# Designing a minibinder against a bacterial DUF3574 domain-containing protein

Target sequence: MTKELAEQLGARKNASTLLVLFIPSVDRYGVAIDQDAWVERALSFLGSAFGGATAFPQAKGVWRDDGRNAELVFDAPVIVNCYTSETLIEQEIDSLRAFLLEMGSETRQGAVGLVIDRDYLEIEFPLENDPHG

Starting binder: GERVVFDDVGLALVDIDLSRDSVTVTLENLETGEERTVTAEVELDEDRSRSWRFYVFADQNGDIMALLLLPDSGPAILINVNTGEVRVLASAR

Backbone model:
Amino acid sequence: MTKELAEQLGARKNASTLLVLFIPSVDRYGVAIDQDAWVERALSFLGSAFGGATAFPQAKGVWRDDGRNAELVFDAPVIVNCYTSETLIEQEIDSLRAFLLEMGSETRQGAVGLVIDRDYLEIEFPLENDPHG
Amino acid sequence: GERVVFDDVGLALVDIDLSRDSVTVTLENLETGEERTVTAEVELDEDRSRSWRFYVFADQNGDIMALLLLPDSGPAILINVNTGEVRVLASAR
């Protein structure tokens, strides 16, 4: 349906698979990172790999971690949406992994979250002298 | 639980209730004191972690959006706080 309209407009139909990144505001110790720079890097990466992305104004977040006796933890990430396809995600999976590992490592995160399509996923970054941390 | 206030958007998160087949979020409008309960149908494992993450942000239209994330590859649930519309981004097809 929408592909016929796109052809009539001379437009390309956008893909339907959602990729969401969460750009942190602080490191694992609560120390501020250069969030604006990382938002720019995320937009540049996603634009190059997947054809485009949108960053929203900084979110306000709260989360509950069972491992912290149900204490609430607050953060302020920038949410970045990217519409793409499963095929392109498969093609770019190594570069996506590399970006997430670079961000998590350089900004000293305990974990980096993302949404692919419908699933929330986390990549953990344990400390070097704590294989389970 | 603990009520979480988001002053800059006039909203408080009052409660999140997770069950096998539903997630219920209770929100309060800080100007009126009115509470709104939003329920999404989900399919969750009964022995999953009870951790969650809740984010509030403005979309491009100025609507207040809430995103509820359930870890361990659980669903992402998007709520338009202004309209009450709920979309489960996970797996209900």

All structures and binding changes described here come from computational prediction, not from measurement.

## L13→D and L69→F

Binder L13, on strand 2, only grazes target V62, while L69, on strand 6, packs against target F22 and Y120. Predicted binding is much weaker than for the parent sequence (the best design so far), and both mutations are dropped. The mutant cannot be placed confidently on the target. A charge replacing a hydrophobic strand residue or a ring crowding the target's aromatics could be responsible.

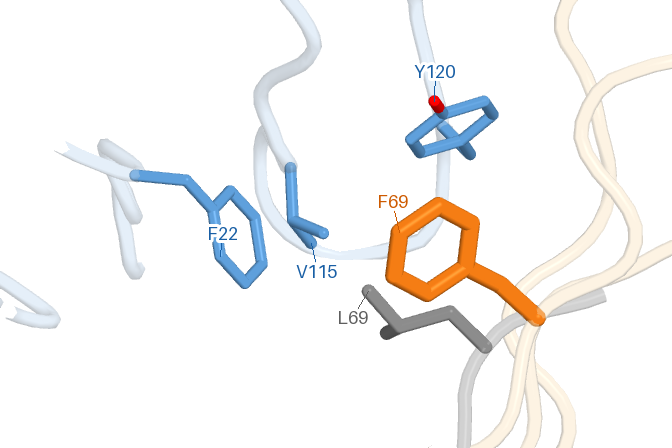
L69→F near target F22, V115 and Y120, with the old side chain in gray, the new one in orange and target residues in blue. Only one of the repeated predictions is pictured each time, with dashes for its possible hydrogen bonds; a bond that most other predictions lack is treated as absent in the text.

## A92→N

Binder A92 sits in the C-terminal tail and has no consistent contact with the target. Predicted binding is essentially unchanged, so alanine stays. The asparagine just brushes target R118, probably too lightly to matter.

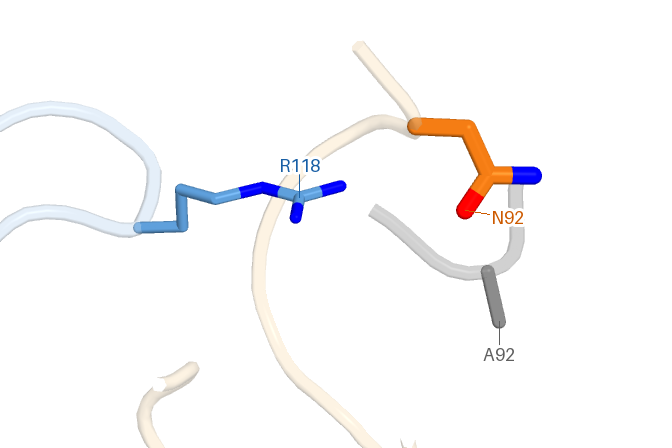
A92→N beside target R118, with the old binder overlaid on the new pose.

## Y55→W

Binder Y55, on strand 5, packs against target F22, A59, G61, D75 and P77 and hydrogen-bonds to D75. The mutation is expected to reduce affinity, and tyrosine is retained. Tryptophan makes the same contacts, but binder L69 loses its packing on target F22. The larger ring may fit at its neighbor's expense.

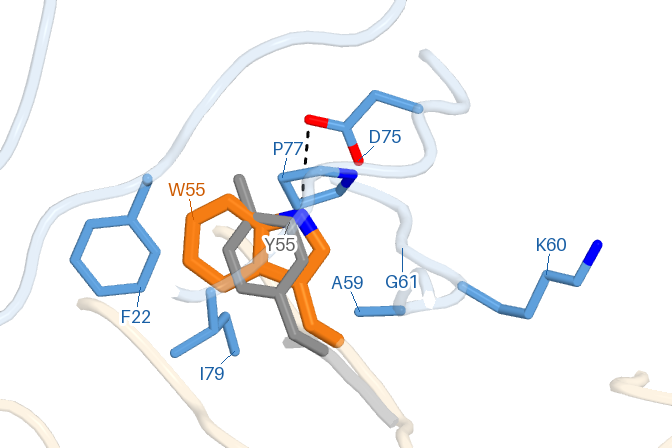
Y55→W among target F22, A59, G61, D75 and P77.

## A90→Y

On binder strand 8, A90 packs against target R118. Predicted binding is weaker with tyrosine, which is discarded. The ring hardly reaches R118, and a new backbone hydrogen bond between binder S51 and target D66 does not compensate. A small side chain probably lets this strand lie closer to the target.

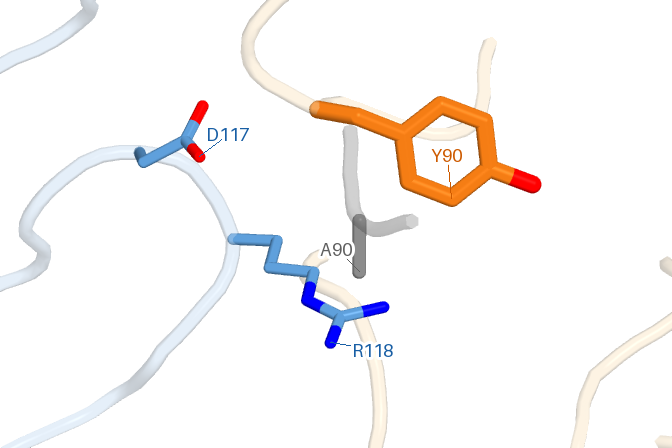
A90→Y near target D117 and R118, with the old binder overlaid on the new pose.

## V4→S, S51→T, L70→M and L89→A

Binder V4 packs on target V62 and F74, and S51 hydrogen-bonds to the backbone of target D66. Binder L70 lightly touches target Y120, as L89 does target L18, D117 and R118. Together the mutations have a negative predicted effect, and none is kept.

S4 holds on to target F74 but loses V62, and T51 packs on D66 without the hydrogen bond. M70 has no stable contact, A89 no longer reaches target L18, and binder R50 loses its backbone hydrogen bond to D66. Reduced hydrophobic cover and lost hydrogen bonds are both plausible causes.

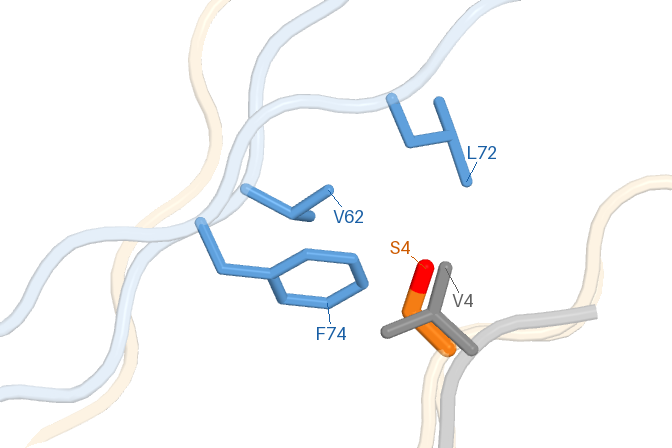
V4→S beside target V62, L72 and F74.

## F6→Q and R93→Y

Binder F6, on strand 1, lies against target K60, and the terminal R93 skims target R118. This pair is expected to reduce affinity sharply, so the parent sequence stands. No reliable bound arrangement emerges. Losing the ring against the lysine's hydrocarbon stem may contribute, though the tail mutation could too.

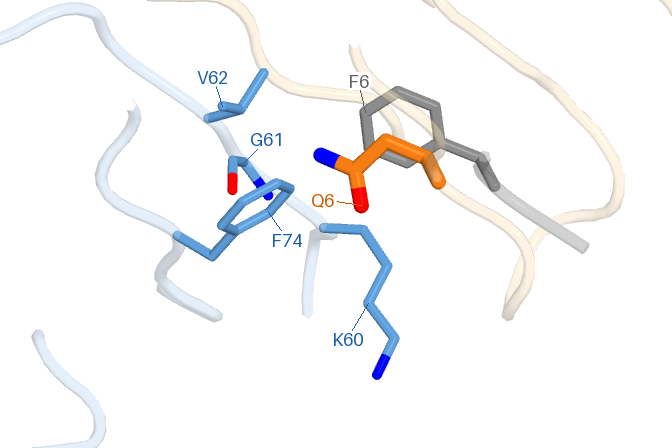
F6→Q near target K60, G61, V62 and F74.

## F6→A

Here binder F6, which packs on target K60, changes alone. Predicted binding is weaker, and phenylalanine stays. Alanine still contacts K60, and binder Y55 gains packing on target I79. A methyl group covers much less surface than a ring, which suggests that position 6 benefits from hydrophobic bulk.

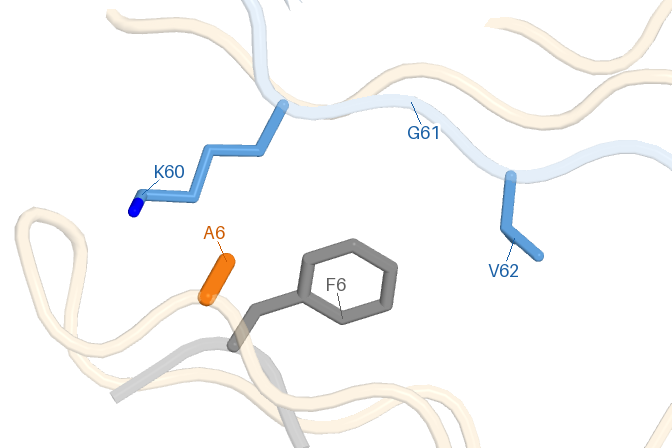
F6→A near target K60, G61 and V62.

## D8→A, R53→N, Y55→F and R93→D

Binder D8 packs and forms a salt bridge with target K60. Binder R53 packs on target W63 and Y120, hydrogen-bonds to Y120 and pairs with E122. Binder Y55 hydrogen-bonds to target D75 amid its packing contacts, and R93 grazes target R118.

The predicted effect is strongly negative, and all four are rejected. The mutant has no dependable docked structure. It removes the groups behind the salt bridges and the bond to D75 at once, so the loss cannot be assigned to any one mutation.

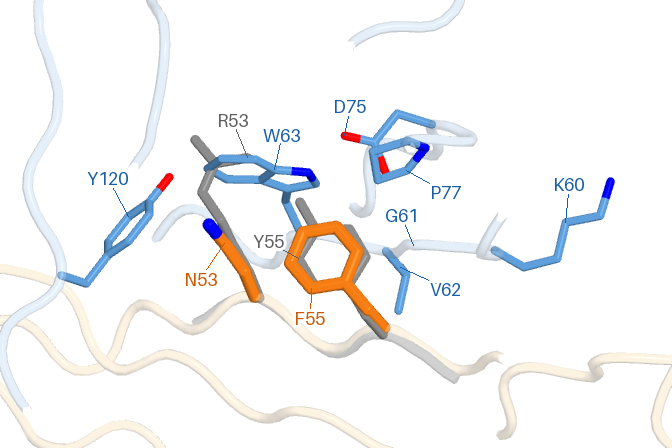
Y55→F and R53→N near target W63, D75, P77 and Y120.

## R53→I

Binder R53, on strand 5, combines packing on target W63 and Y120 with a hydrogen bond to Y120 and a salt bridge to E122. Isoleucine is expected to enhance affinity, and this mutant becomes the parent sequence.

I53 keeps the packing and gives up the polar contacts. Binder Y55 gains a hydrogen bond to target W63, while binder W52 stops packing on that residue. A branched hydrophobe suits both a strand and aromatic neighbors, which may outweigh the salt bridge in this setting.

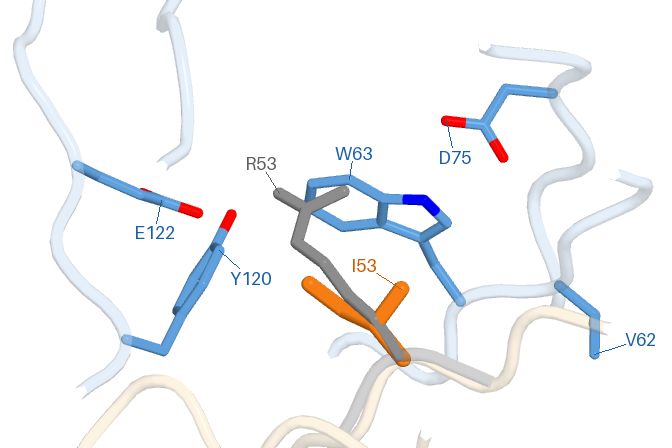
R53→I near target W63, Y120 and E122.

## F54→M

Binder F54 packs on target V62 and pairs with it through a backbone hydrogen bond. The predicted effect is neutral, and phenylalanine remains. Methionine preserves the backbone bond but loses the packing, while binder F6 picks up contact with V62. That neighbor may make up for the missing ring.

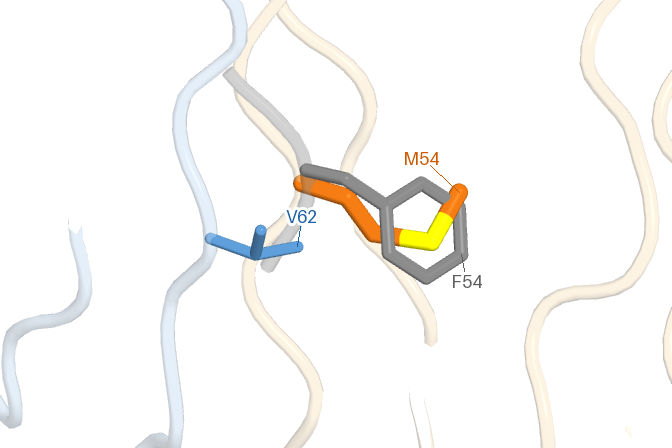
F54→M beside target V62.

## V9→F and P75→V

Binder V9, in a loop, makes no lasting target contact, and P75, on strand 7, brushes target R118. Predicted binding is stronger, and both mutations enter the parent sequence.

F9 packs on target K60, and V75 lightly touches target Y120. Binder P71 gains packing on target E122, and A90 on R118 and D119. Binder I53, F54 and Y55 lose packing on target Y120, V62 and A59, respectively. The added ring may cover more of K60, and replacing proline may regularize strand 7, but neither mutation is tested alone.

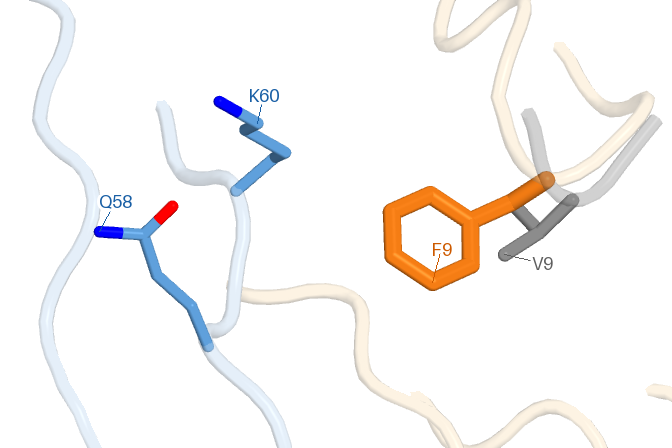
V9→F near target Q58 and K60.

## P71→A

The binder's loop residue P71 rests against target Y120 and E122. With alanine, predicted binding is weaker, so proline is kept. Both contacts survive and therefore do not explain the result. Proline's rigidity may help hold the loop in shape.

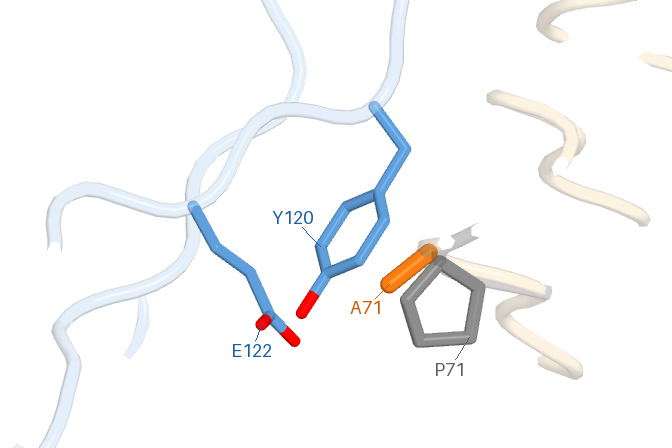
P71→A beside target Y120 and E122.

## V56→T

Binder V56 pairs backbone to backbone with target K60. No appreciable change in affinity is expected, and valine stays. Threonine keeps the hydrogen bond, and binder F6 gains packing on target V62. The two side chains have similar branched shapes, and a main-chain contact probably has little reason to favor either.

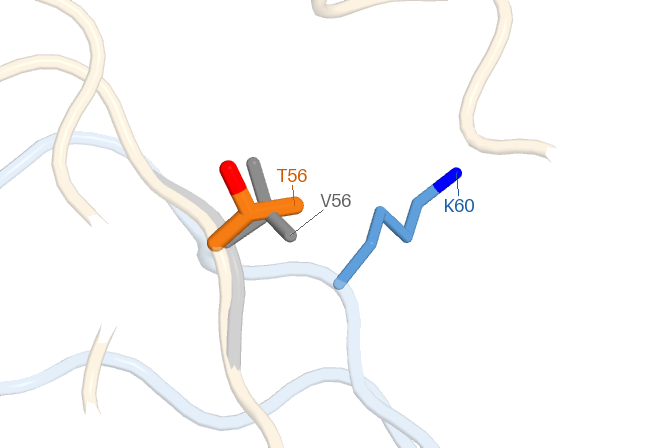
V56→T beside target K60.

## F54→Y and A76→M

Binder F54 now contacts target V62 through its backbone hydrogen bond, and A76, on strand 7, is at the edge of contact with target V115. Predicted binding is far weaker, and neither mutation is adopted.

Y54 keeps the bond and packs on V62, and M76 packs on V115. However, binder L69, P71 and L89 lose their packing on target F22, E122 and L18, respectively. Methionine may wedge this side of the interface apart, although the tyrosine could also be responsible.

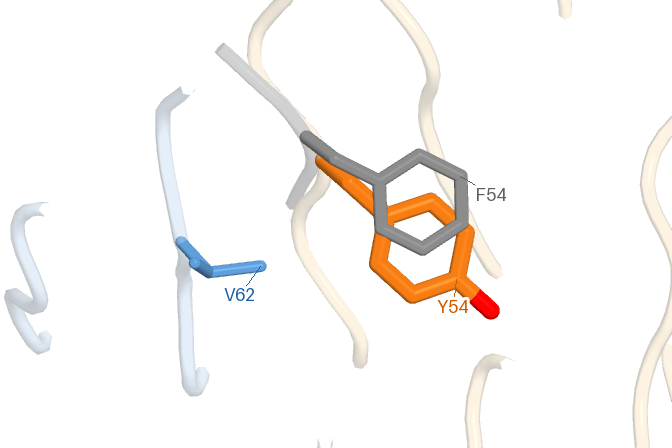
F54→Y beside target V62.

## I53→R, F57→Y, A58→V and L70→E

Binder I53 packs on target W63, and F57 on target F56, A59 and I79. Binder A58 skims target F56 and P57, while L70 has no regular contact. The combination is expected to enhance affinity, and all four mutations are carried forward.

The restored R53 packs on target W63, hydrogen-bonds to the R64 backbone and forms salt bridges with D65 and E122. Y57 and V58 keep their predecessors' contacts, and E70 grazes target Y120. Binder W52, F54 and Y55 gain packing on target L72, V62 and W63, respectively, though Y55 loses I79.

Arginine now reaches partners it lacked in the starting design, which may explain why it works here after isoleucine earlier outperformed it. The other three mutations could equally account for the gain.

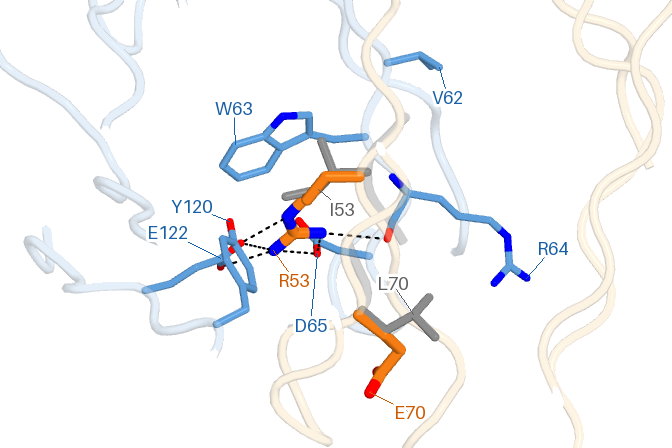
I53→R and L70→E near target W63, R64, D65, Y120 and E122.

## R50→A

Binder R50, in the loop before strand 5, makes a backbone hydrogen bond to target R64. The predicted effect is negative, and arginine is retained. Alanine keeps that bond, while packing on target W63 passes from binder Y55 to W52. The contacts offer no clear explanation, though the positive charge may complement nearby target D65 and D66.

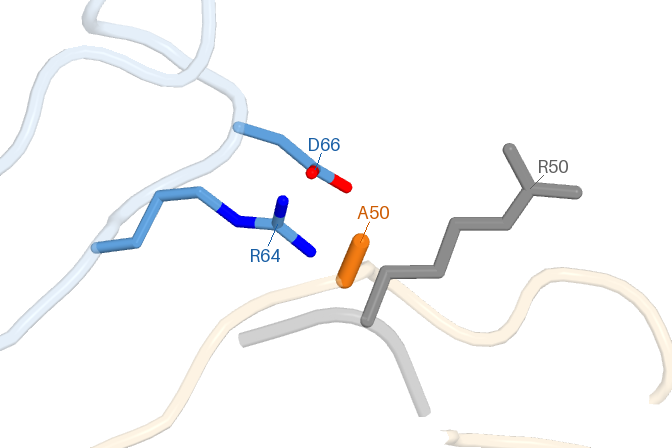
R50→A near target R64 and D66.

## F54→Y and G74→F

Binder F54 packs on target V62 and bonds to its backbone, and binder G74 makes a backbone hydrogen bond with target Y120. Affinity is expected to fall steeply, and the parent sequence is unchanged.

Y54 keeps only the backbone bond, and the binder's new F74 merely brushes Y120. Binder R53 loses its links to target R64 and D65, and Y55 its hydrogen bond to target W63. A ring in place of glycine may obstruct backbone pairing. Yet both mutants containing Y54 fare very poorly, so tyrosine is also suspect.

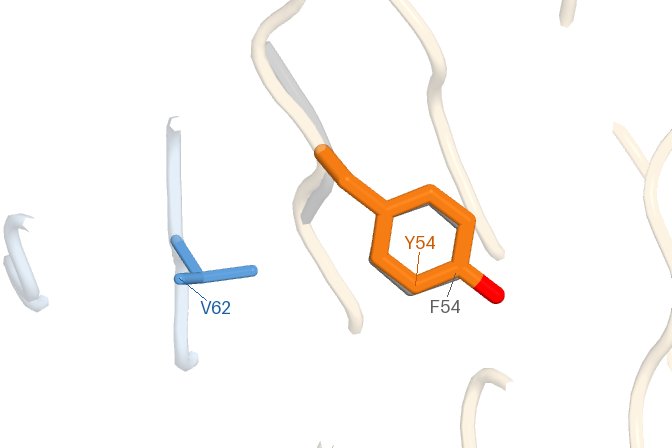
F54→Y next to target V62.

## The final design and what the target wants

The best design comes from the I53→R, F57→Y, A58→V and L70→E mutant. It differs from the start by V9→F, F57→Y, A58→V, L70→E and P75→V, with much stronger predicted binding and a confidently modelled interface.

Final binder: GERVVFDDFGLALVDIDLSRDSVTVTLENLETGEERTVTAEVELDEDRSRSWRFYVYVDQNGDIMALLLEPDSGVAILINVNTGEVRVLASAR

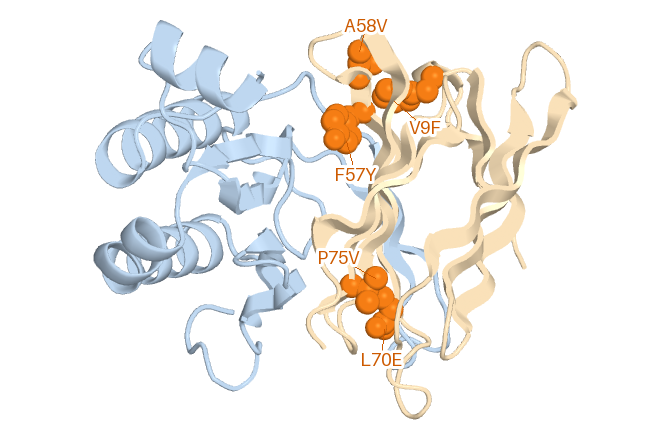
The final complex, with the target in pale blue, the binder in pale orange and side chains that differ from the start as orange spheres.

The predictions favor a binder whose strand 5 pairs with the target's edge, through the backbones of binder W52, F54 and V56 and target R64, V62 and K60. Methionine at 54 and threonine at 56 are tolerated. Position 55 favors tyrosine over tryptophan, packing by target F22 and P77 and hydrogen-bonding to W63 and D75. Position 53 needs to cover target W63, either with isoleucine or, in the final sequence, with an arginine that also reaches D65 and E122.

Around that strand, the favored designs keep hydrophobic cover: binder V4 on target V62 and F74, F6 and F9 on K60, an aromatic at 57 on F56, A59 and I79, and leucines at 67 and 69 on F22. Binder R50 and P71 are both preferred to alanine.

Along target R118 to Y120, the predictions favor small residues at binder positions 74, 76 and 90, with backbone hydrogen bonds from G74 and S91. Avoid added bulk there, though only position 90 is tested alone. Also avoid shrinking F6, and treat tyrosine at 54 with caution.